# Docking on a Carrier Protein: A Nanobody Seminar

Start with one serine. In phosphopantetheine-binding proteins, this is where the long, flexible phosphopantetheine arm is attached. Here it sits at the head of a helix, with an acidic residue just before it and a phenylalanine just after. Our target is a phosphopantetheine-binding protein from Streptomyces, and our binder is a nanobody, a single antibody domain that reaches its target mostly through three loops, CDR1, CDR2 and CDR3.

Target sequence: MERTRRIREMLEEQFLIEFDGELTGRSDLFKAGVIDSFGYVQLLSSIEQEFSIHLKDEDFLKNILTSLESIDAFVATKIAERDDR

Starting nanobody: QVQLVESGGGLVQAGGSLRLSCAASGRISSDMAIGWFRQAQGKEREFVATIKWSGDDTYYTNSVKGRFTISRDDATNTVYLQMNSLKPEDTAIYYCAAMDVVELPYDGGYVLYFYWGQGTQVTVSS

Modelled complex:
């Protein structure tokens, strides 16, 4: 899917990683040492800009997104909410 | 556990500059992100810039990139936001924030701790 590819590339560029079988779409990027608190804030902000969506304070707080798959599902939800306006 | 006090807001003409300060105290971890959010009247709070507490890693929202600079002074535990080339669209209450993602024990997932300052008003007149 095009959205998923864009998110994967964003993660690979921002964090200098490859999804290569050892890291998978289900891999917990915090436990893998790929993302820390700063990286998470950076990621959420870059997602806002890449997909032209707005993330509220509660999106930062209650949706700790640890993997490519969870990030992709979250972005899909936010795009749908934006487009329903 | 983390206390943040902002200062430096005020009224400035478009094209002008301001420097905001955020004095941090309490238990600040090296992985913590410190940054700035802003809220314009009638709008939701939005991300502006962040810096990693240890090191010099920074990140900016696109609308301020090239105009705003976030920095840290280790001697005073203070984070600064230097705002140049200000526009009326930058008018907002600016909040300092500290952000820490902590893994819960027993594979219980993650929690984001968010610590907010009181906010400081920035008003940019045309």
């Amino acid at each position: 899917m095009e959205r998923t590819r864009r998110i994967r590339e964003m993660l690979e560029e921002q964090f200098l990683i490859e999804f290569d079988g050892e890291l998978t779409g289900r891999s917990d990027l915090f436990k893998a040492g790929v993302i820390d608190s700063f990286g998470y804030v950076q990621l959420l902000s870059s997602i806002e800009q890449e997909f032209s969506i707005h993330l509220k304070d509660e999106d930062f707080l209650k949706n700790i997104l640890t993997s490519l798959e969870s990030i992709d599902a979250f972005v899909a939800t936010k795009i749908a909410e934006r487009d329903d306006r | 556990q983390v206390q943040l006090v902002e200062s430096g807001g005020g009224l400035v003409q478009a094209g002008g500059s301001l420097r905001l300060s955020c004095a941090a105290s309490g238990r600040i971890s090296s992985d913590m992100a410190i940054g700035w959010f802003r809220q314009a009247q009638g709008k939701e709070r939005e991300f502006v810039a962040t810096i990693k507490w240890s090191g010099d890693d920074t990140y900016y929202t696109n609308s301020v990139k090239g105009r705003f600079t976030i920095s840290r002074d280790d001697a005073t535990n203070t984070v600064y936001l230097q705002m140049n080339s200000l526009k009326p669209e930058d008018t907002a209450i600016y909040y300092c924030a500290a952000m820490d993602v902590v893994e819960l024990p027993y594979d219980g997932g993650y929690v984001l701790y968010f610590y907010w300052g009181q906010g400081t008003q920035v008003t940019v007149s045309s």

Residues are counted straight along each chain as shown. The serine is S37, its neighbours D36 and F38. Every structure here is computed, and each effect I report rests on how a structure prediction model scores the interface; nothing has been measured.

In the starting model, CDR1 and CDR2 gather around the target's F38, while CDR3 reaches over F30, F60 and I64. Binder framework residues help at the edge: R45 forms a salt bridge with the target's D57, and N62 hydrogen-bonds to its Q49. In each round, mutations go into the best design so far, which I call the parent sequence.

Round 1. The mutations are D100->L + Y110->W, both in CDR3. In the parent sequence, D100 hydrogen-bonds to the target's S37, and Y110 packs against D28, F30, I64 and T66. Logged: D100->L + Y110->W. Predicted affinity for the target: improved. L100 gives up the hydrogen bond and only grazes S37. W110 keeps the old contacts, adds K31, and hydrogen-bonds to D28. A likely reason is tryptophan's larger aromatic surface, together with its ability to hydrogen-bond to an acid, but the two changes are not separated. Both carry forward.

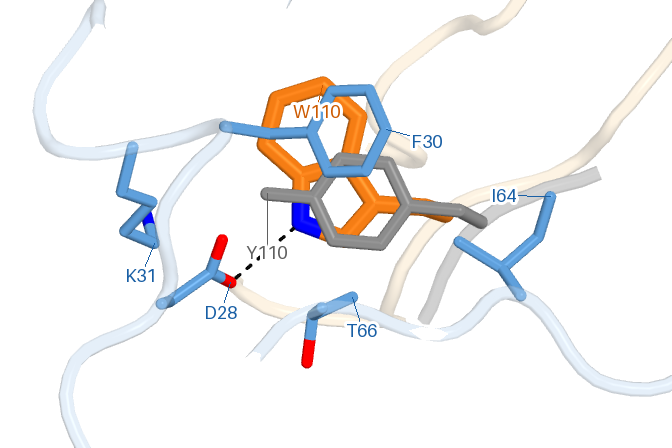
Close-up of Y110->W, with the old side chain gray, the new one orange, and target residues D28, F30, K31, I64 and T66 blue. Here and below, any dashes link polar atoms that lie close in one sampled model; the text follows the consensus of the predictions, so the two can differ.

Round 2. The mutation is K52->N in CDR2. K52 forms a salt bridge with the target's D36 and packs on F38. Variant K52->N, predicted target affinity versus the parent sequence: similar. N52 still packs on F38, but the salt bridge is gone, as we expect when a charged side chain becomes a neutral one. Elsewhere, the backbone of the binder's D31 picks up a hydrogen bond to S37, and V101 and L112 each gain a packing contact. Those gains may offset the lost charge pair. The parent sequence keeps K52.

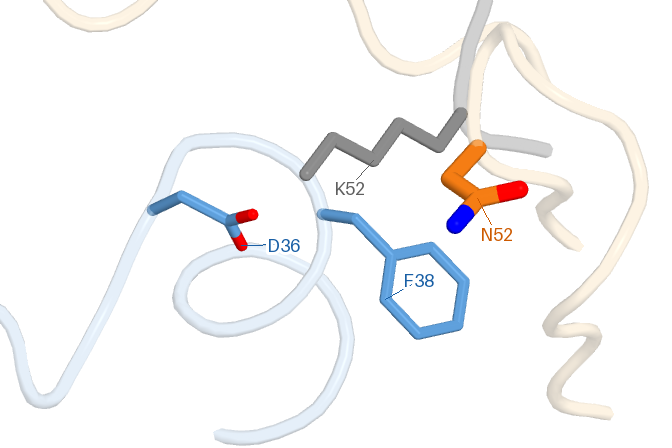
Close-up of K52->N, with target residues D36 and F38.

Round 3. The mutation is Y59->H, also in CDR2. Y59 packs on the target's F38, Q42 and S45, and hydrogen-bonds to S46 and Q49. Shown here is this binder carrying Y59->H, which is predicted to outperform the parent sequence in binding the target. H59 keeps its packing on F38 and Q42 and hydrogen-bonds to S45, but loses the bonds to S46 and Q49. The backbone of D31 now hydrogen-bonds to S37. Histidine is smaller than tyrosine yet still aromatic and polar, which fits the contacts it keeps. Even so, the contact list alone does not explain the gain. H59 joins the parent sequence.

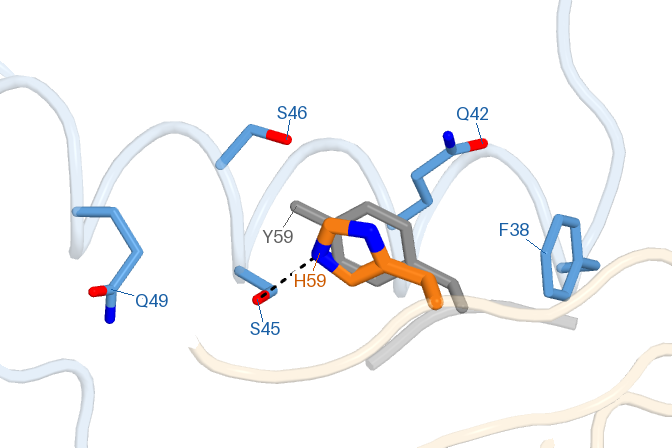
Close-up of Y59->H, with target residues F38, Q42, S45, S46 and Q49.

Round 4. The mutation is V111->K in CDR3. V111 sits at the margin, with only a glancing contact to the target's I64. Binding with V111->K is predicted to hold. K111 touches I64 just as lightly. A side chain that makes so little contact probably has little influence, even when it gains a charge. The parent sequence is unchanged.

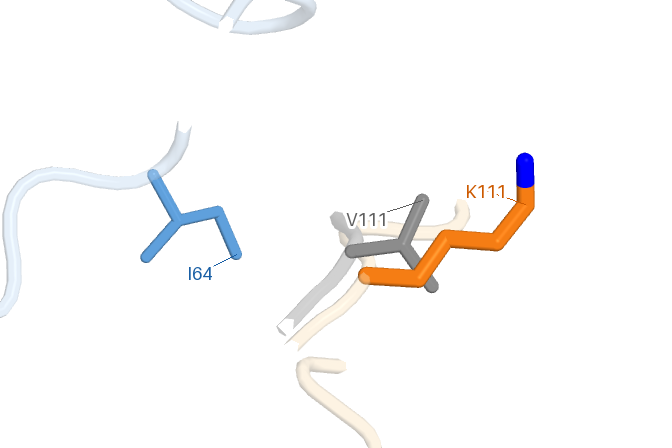
Close-up of V111->K, with target residue I64.

Round 5. The mutations are A33->V in CDR1 + T50->S in CDR2. A33 packs on the target's F38, and T50 packs on F38 and V41. Predicted binding verdict, A33->V + T50->S in the binder: worsened. V33 reaches S37 as well as F38, but S50 makes only slight contact with F38 and V41, and the D31 backbone bond to S37 disappears. Serine lacks threonine's methyl group, so weaker packing at position 50 is a plausible cause. The bulkier V33 could also be responsible, and this pair cannot tell us which. Neither is kept.

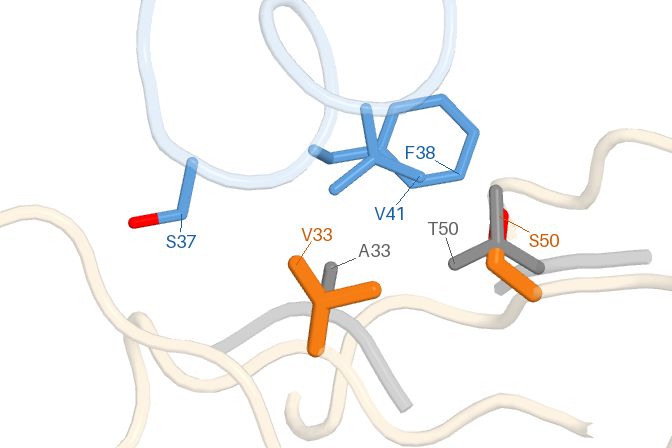
Close-up of A33->V and T50->S, with target residues S37, F38 and V41.

Round 6. We return to the margin of CDR3 with V111->T. V111 still has only its faint contact with the target's I64. For binding to the target, V111->T is predicted to be neutral. T111 makes the same faint contact. Valine and threonine are close in size, and the added polarity seems to matter little here, in line with the lysine tried earlier at this position. V111 stays.

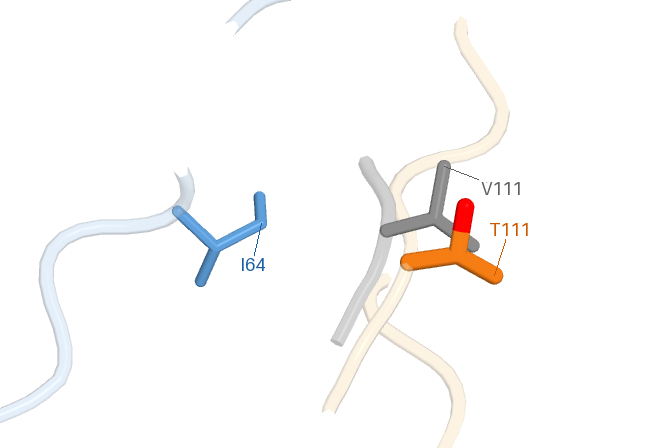
Close-up of V111->T, with target residue I64.

Round 7. The mutations are I51->P + T58->V, both in CDR2. In the parent sequence, each of these residues makes only marginal contact with the target's F38. Logged: I51->P + T58->V. Predicted affinity for the target: much worsened. The model does not settle on a trustworthy arrangement of the complex, so there are no new contacts to interpret. Proline restricts the backbone, and a disturbed CDR2 would be one explanation, but T58->V came along with it and neither is tested alone. Both are dropped.

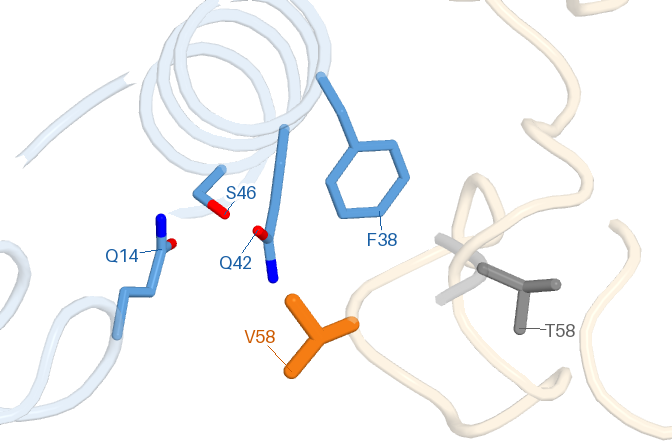
Close-up of T58->V laid onto the earlier design's pose, with target residues Q14, F38, Q42 and S46.

Round 8. The mutations are I51->M + D57->Y, again in CDR2. I51 lightly touches the target's F38, and the binder's D57 packs on that same phenylalanine. Variant I51->M + D57->Y, predicted target affinity versus the parent sequence: similar. M51 keeps the light touch and Y57 still packs on F38, while the D31 backbone bond to S37 is lost. Exchanging an acid for an aromatic ring leaves the listed F38 contact in place, which may be why little changes. The parent sequence stands.

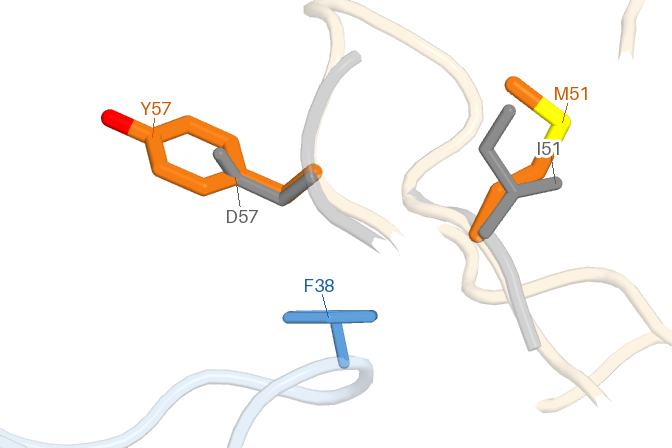
Close-up of D57->Y and I51->M, with target residue F38.

Round 9. The mutations are H59->Q in CDR2 + L112->Y in CDR3. H59 packs on the target's F38 and Q42 and hydrogen-bonds to S45; L112 packs on Y40, F60 and I64. Shown here is this binder carrying H59->Q + L112->Y, which is predicted to fall far below the parent sequence in binding the target. Q59 keeps its packing but moves its hydrogen bond from S45 to Q42. Y112 keeps all three packing contacts, and the binder's W116 gains one with the target's D57. Tyrosine brings a bulkier, more polar side chain to a greasy patch, which could hurt, but these contacts do not account for so large a drop. H59 and L112 remain.

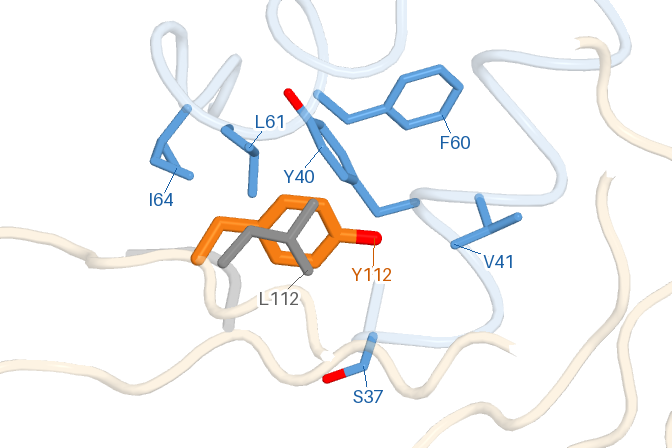
Close-up of L112->Y, with target residues S37, Y40, V41, F60, L61 and I64.

Round 10. The mutations are K52->R in CDR2 + V101->L in CDR3. K52 holds its salt bridge with the target's D36 and packs on F38. V101 packs on F30 and S37, and its backbone hydrogen-bonds to S37. Binding with K52->R + V101->L is predicted to hold. R52 and L101 reproduce all of those contacts, though L112 loses its packing on I64. Arginine keeps lysine's positive charge and leucine keeps valine's greasy character, so a small effect is reasonable. Neither mutation carries forward.

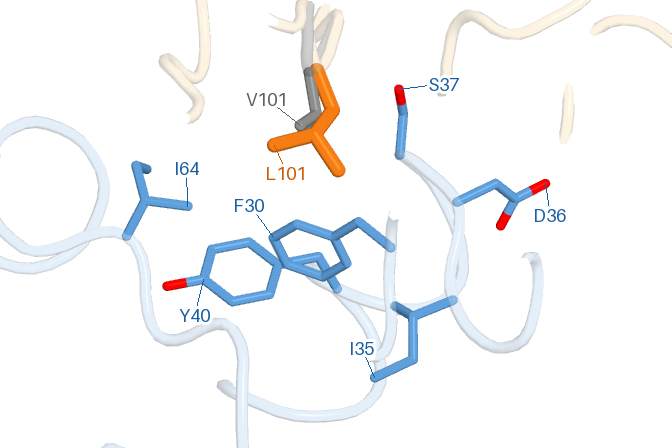
Close-up of V101->L, with target residues F30, I35, D36, S37, Y40 and I64.

Round 11. The mutations are L100->D + W110->Y, which put both CDR3 positions back to their starting residues. L100 only grazes the target's S37, while W110 hydrogen-bonds to D28 and packs on D28, F30, K31, I64 and T66. Predicted binding verdict, L100->D + W110->Y in the binder: much worsened. Y110 keeps every packing contact but loses the hydrogen bond to D28, and D100 touches S37 only lightly. The lost bond and the smaller aromatic surface are likely contributors, though an acid replacing leucine may matter too. L100 and W110 stay.

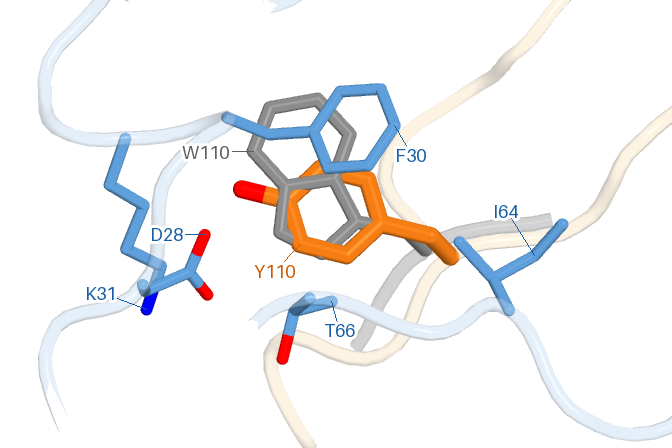
Close-up of W110->Y, with target residues D28, F30, K31, I64 and T66.

Round 12. The mutations are K52->R in CDR2 + F114->I in CDR3. K52 pairs with the target's D36 and packs on F38; F114 packs on F60 and L61. For binding to the target, K52->R + F114->I is predicted to be beneficial. R52 preserves the salt bridge and the F38 contact. I114 keeps L61 but gives up F60, and V101 gains packing on Y40. Isoleucine is smaller than phenylalanine but still greasy, so it can suit L61, yet the contacts do not show clearly why the pair gains. Both carry forward.

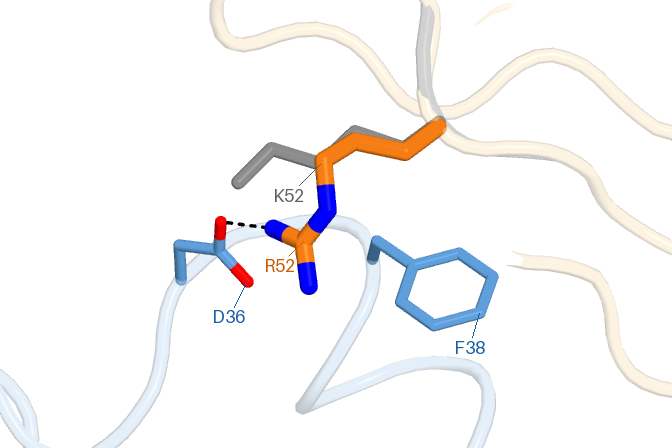
Close-up of K52->R, with target residues D36 and F38.

Round 13. The mutations are A33->G in CDR1 + R52->N in CDR2. A33 packs on the target's F38, and R52 pairs with D36 while packing on F38. Logged: A33->G + R52->N. Predicted affinity for the target: much worsened. G33 makes only slight contact with S37 and F38, and N52 keeps F38 but not the salt bridge. E44 loses H54, and L112 loses Y40. Losing alanine's methyl group and arginine's charge together is a reasonable explanation, with the shares unknown. The parent sequence keeps A33 and R52.

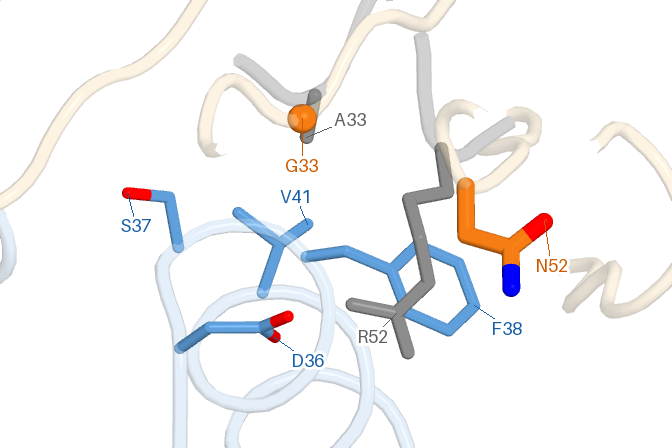
Close-up of R52->N and A33->G, with target residues D36, S37, F38 and V41.

Round 14. The mutations are T58->S in CDR2 + L112->P in CDR3. T58 brushes the target's F38, and L112 packs on Y40, F60 and I64. Variant T58->S + L112->P, predicted target affinity versus the parent sequence: similar. S58 brushes F38 as before. P112 keeps I64, gains L61, and loses Y40 and F60. M99 gains packing on Y40 as V101 loses it. Proline is still nonpolar, and the exchanged contacts may roughly balance. No change is carried forward.

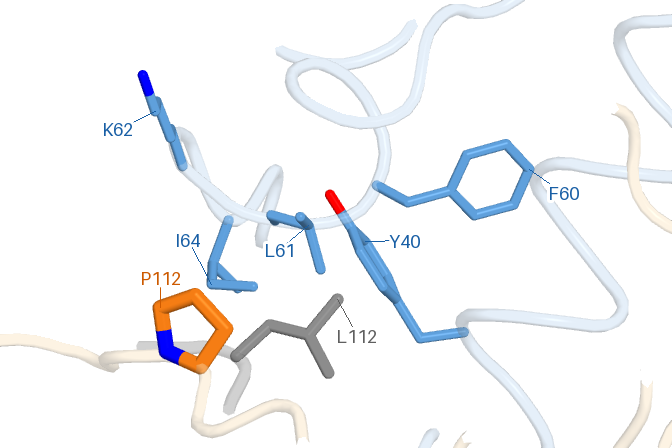
Close-up of L112->P, with target residues Y40, F60, L61, K62 and I64.

Round 15. The mutations are T50->I in CDR2 + L100->A in CDR3. T50 packs on the target's F38 and V41, and L100 grazes S37. Shown here is this binder carrying T50->I + L100->A, which is predicted to underperform the parent sequence in binding the target. I50 and A100 keep those same contacts, but V101 loses Y40. Alanine offers less greasy surface than leucine, and isoleucine is bulkier than threonine; either could matter, and the contacts do not decide between them. T50 and L100 stay.

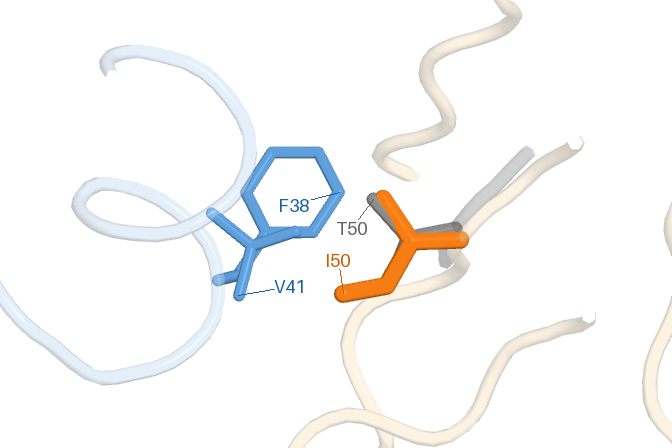
Close-up of T50->I, with target residues F38 and V41.

Round 16. The mutations are R52->H in CDR2 + I114->L in CDR3. R52 forms its salt bridge with the target's D36 and packs on F38, and I114 packs on L61. Binding with R52->H + I114->L is predicted to worsen. H52 keeps F38 but has a hydrogen bond to D36 in place of the salt bridge, while L114 still packs on L61. Histidine carries a positive charge less reliably than arginine, so a weaker charge pair is one likely cause; the leucine's share is unknown. The parent sequence keeps R52 and I114.

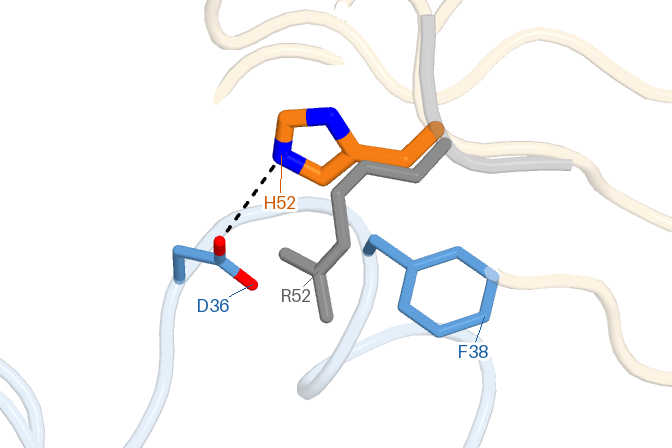
Close-up of R52->H, with target residues D36 and F38.

That closes the run. The best design is the one from round 12, carrying K52->R, Y59->H, D100->L, Y110->W and F114->I. It is predicted to bind far better than the starting nanobody, with a confidently modelled interface.

Final nanobody: QVQLVESGGGLVQAGGSLRLSCAASGRISSDMAIGWFRQAQGKEREFVATIRWSGDDTHYTNSVKGRFTISRDDATNTVYLQMNSLKPEDTAIYYCAAMLVVELPYDGGWVLYIYWGQGTQVTVSS

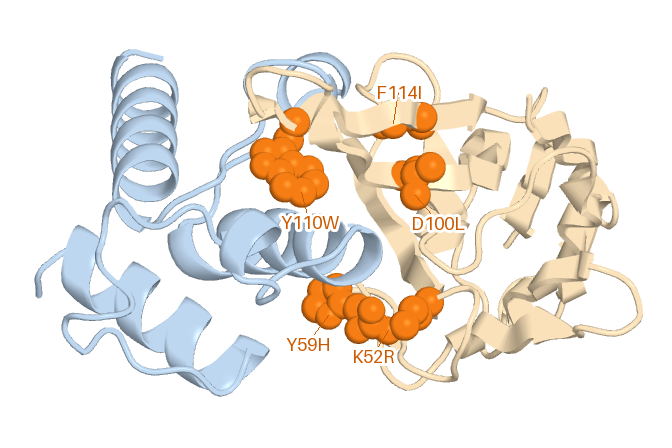
The whole final complex, target pale blue and binder pale orange, with the side chains that differ from the start as orange spheres.

So what does this target want from a binder? The predictions favor a large aromatic side chain at position 110, where tryptophan packs across the target's D28, F30, K31, I64 and T66 and hydrogen-bonds to D28. Tyrosine fares worse there, but always alongside aspartate at 100, so the credit is shared. At 100, leucine is the safer choice over aspartate or alanine, with the same caution.

Around F38, the predictions favor small side chains: alanine at 33 and threonine at 50. Every substitution tried at either position comes with a predicted loss, though always with a partner. At 59, histidine is the best supported choice: it improves on tyrosine when tested alone, while glutamine appears only in a losing pair.

Facing D36, a positive charge at 52 is sensible, and arginine sits in the best design. Its necessity is less certain, because asparagine alone is neutral in an earlier parent sequence. Over the patch formed by Y40, F60, L61 and I64, greasy residues suit 112 and 114. Leucine or proline is tolerated at 112, while tyrosine there belongs to a badly losing pair. Isoleucine at 114 is in the best design, though never tested alone.

Position 111 barely matters in these predictions, so it is a place to adjust other properties. Avoid proline at 51 together with valine at 58, a pair that leaves the model without a reliable complex. The framework contacts from R45 to the target's D57 and from N62 to Q49 persist into the final design. They were never varied, so keeping them is prudent rather than proven.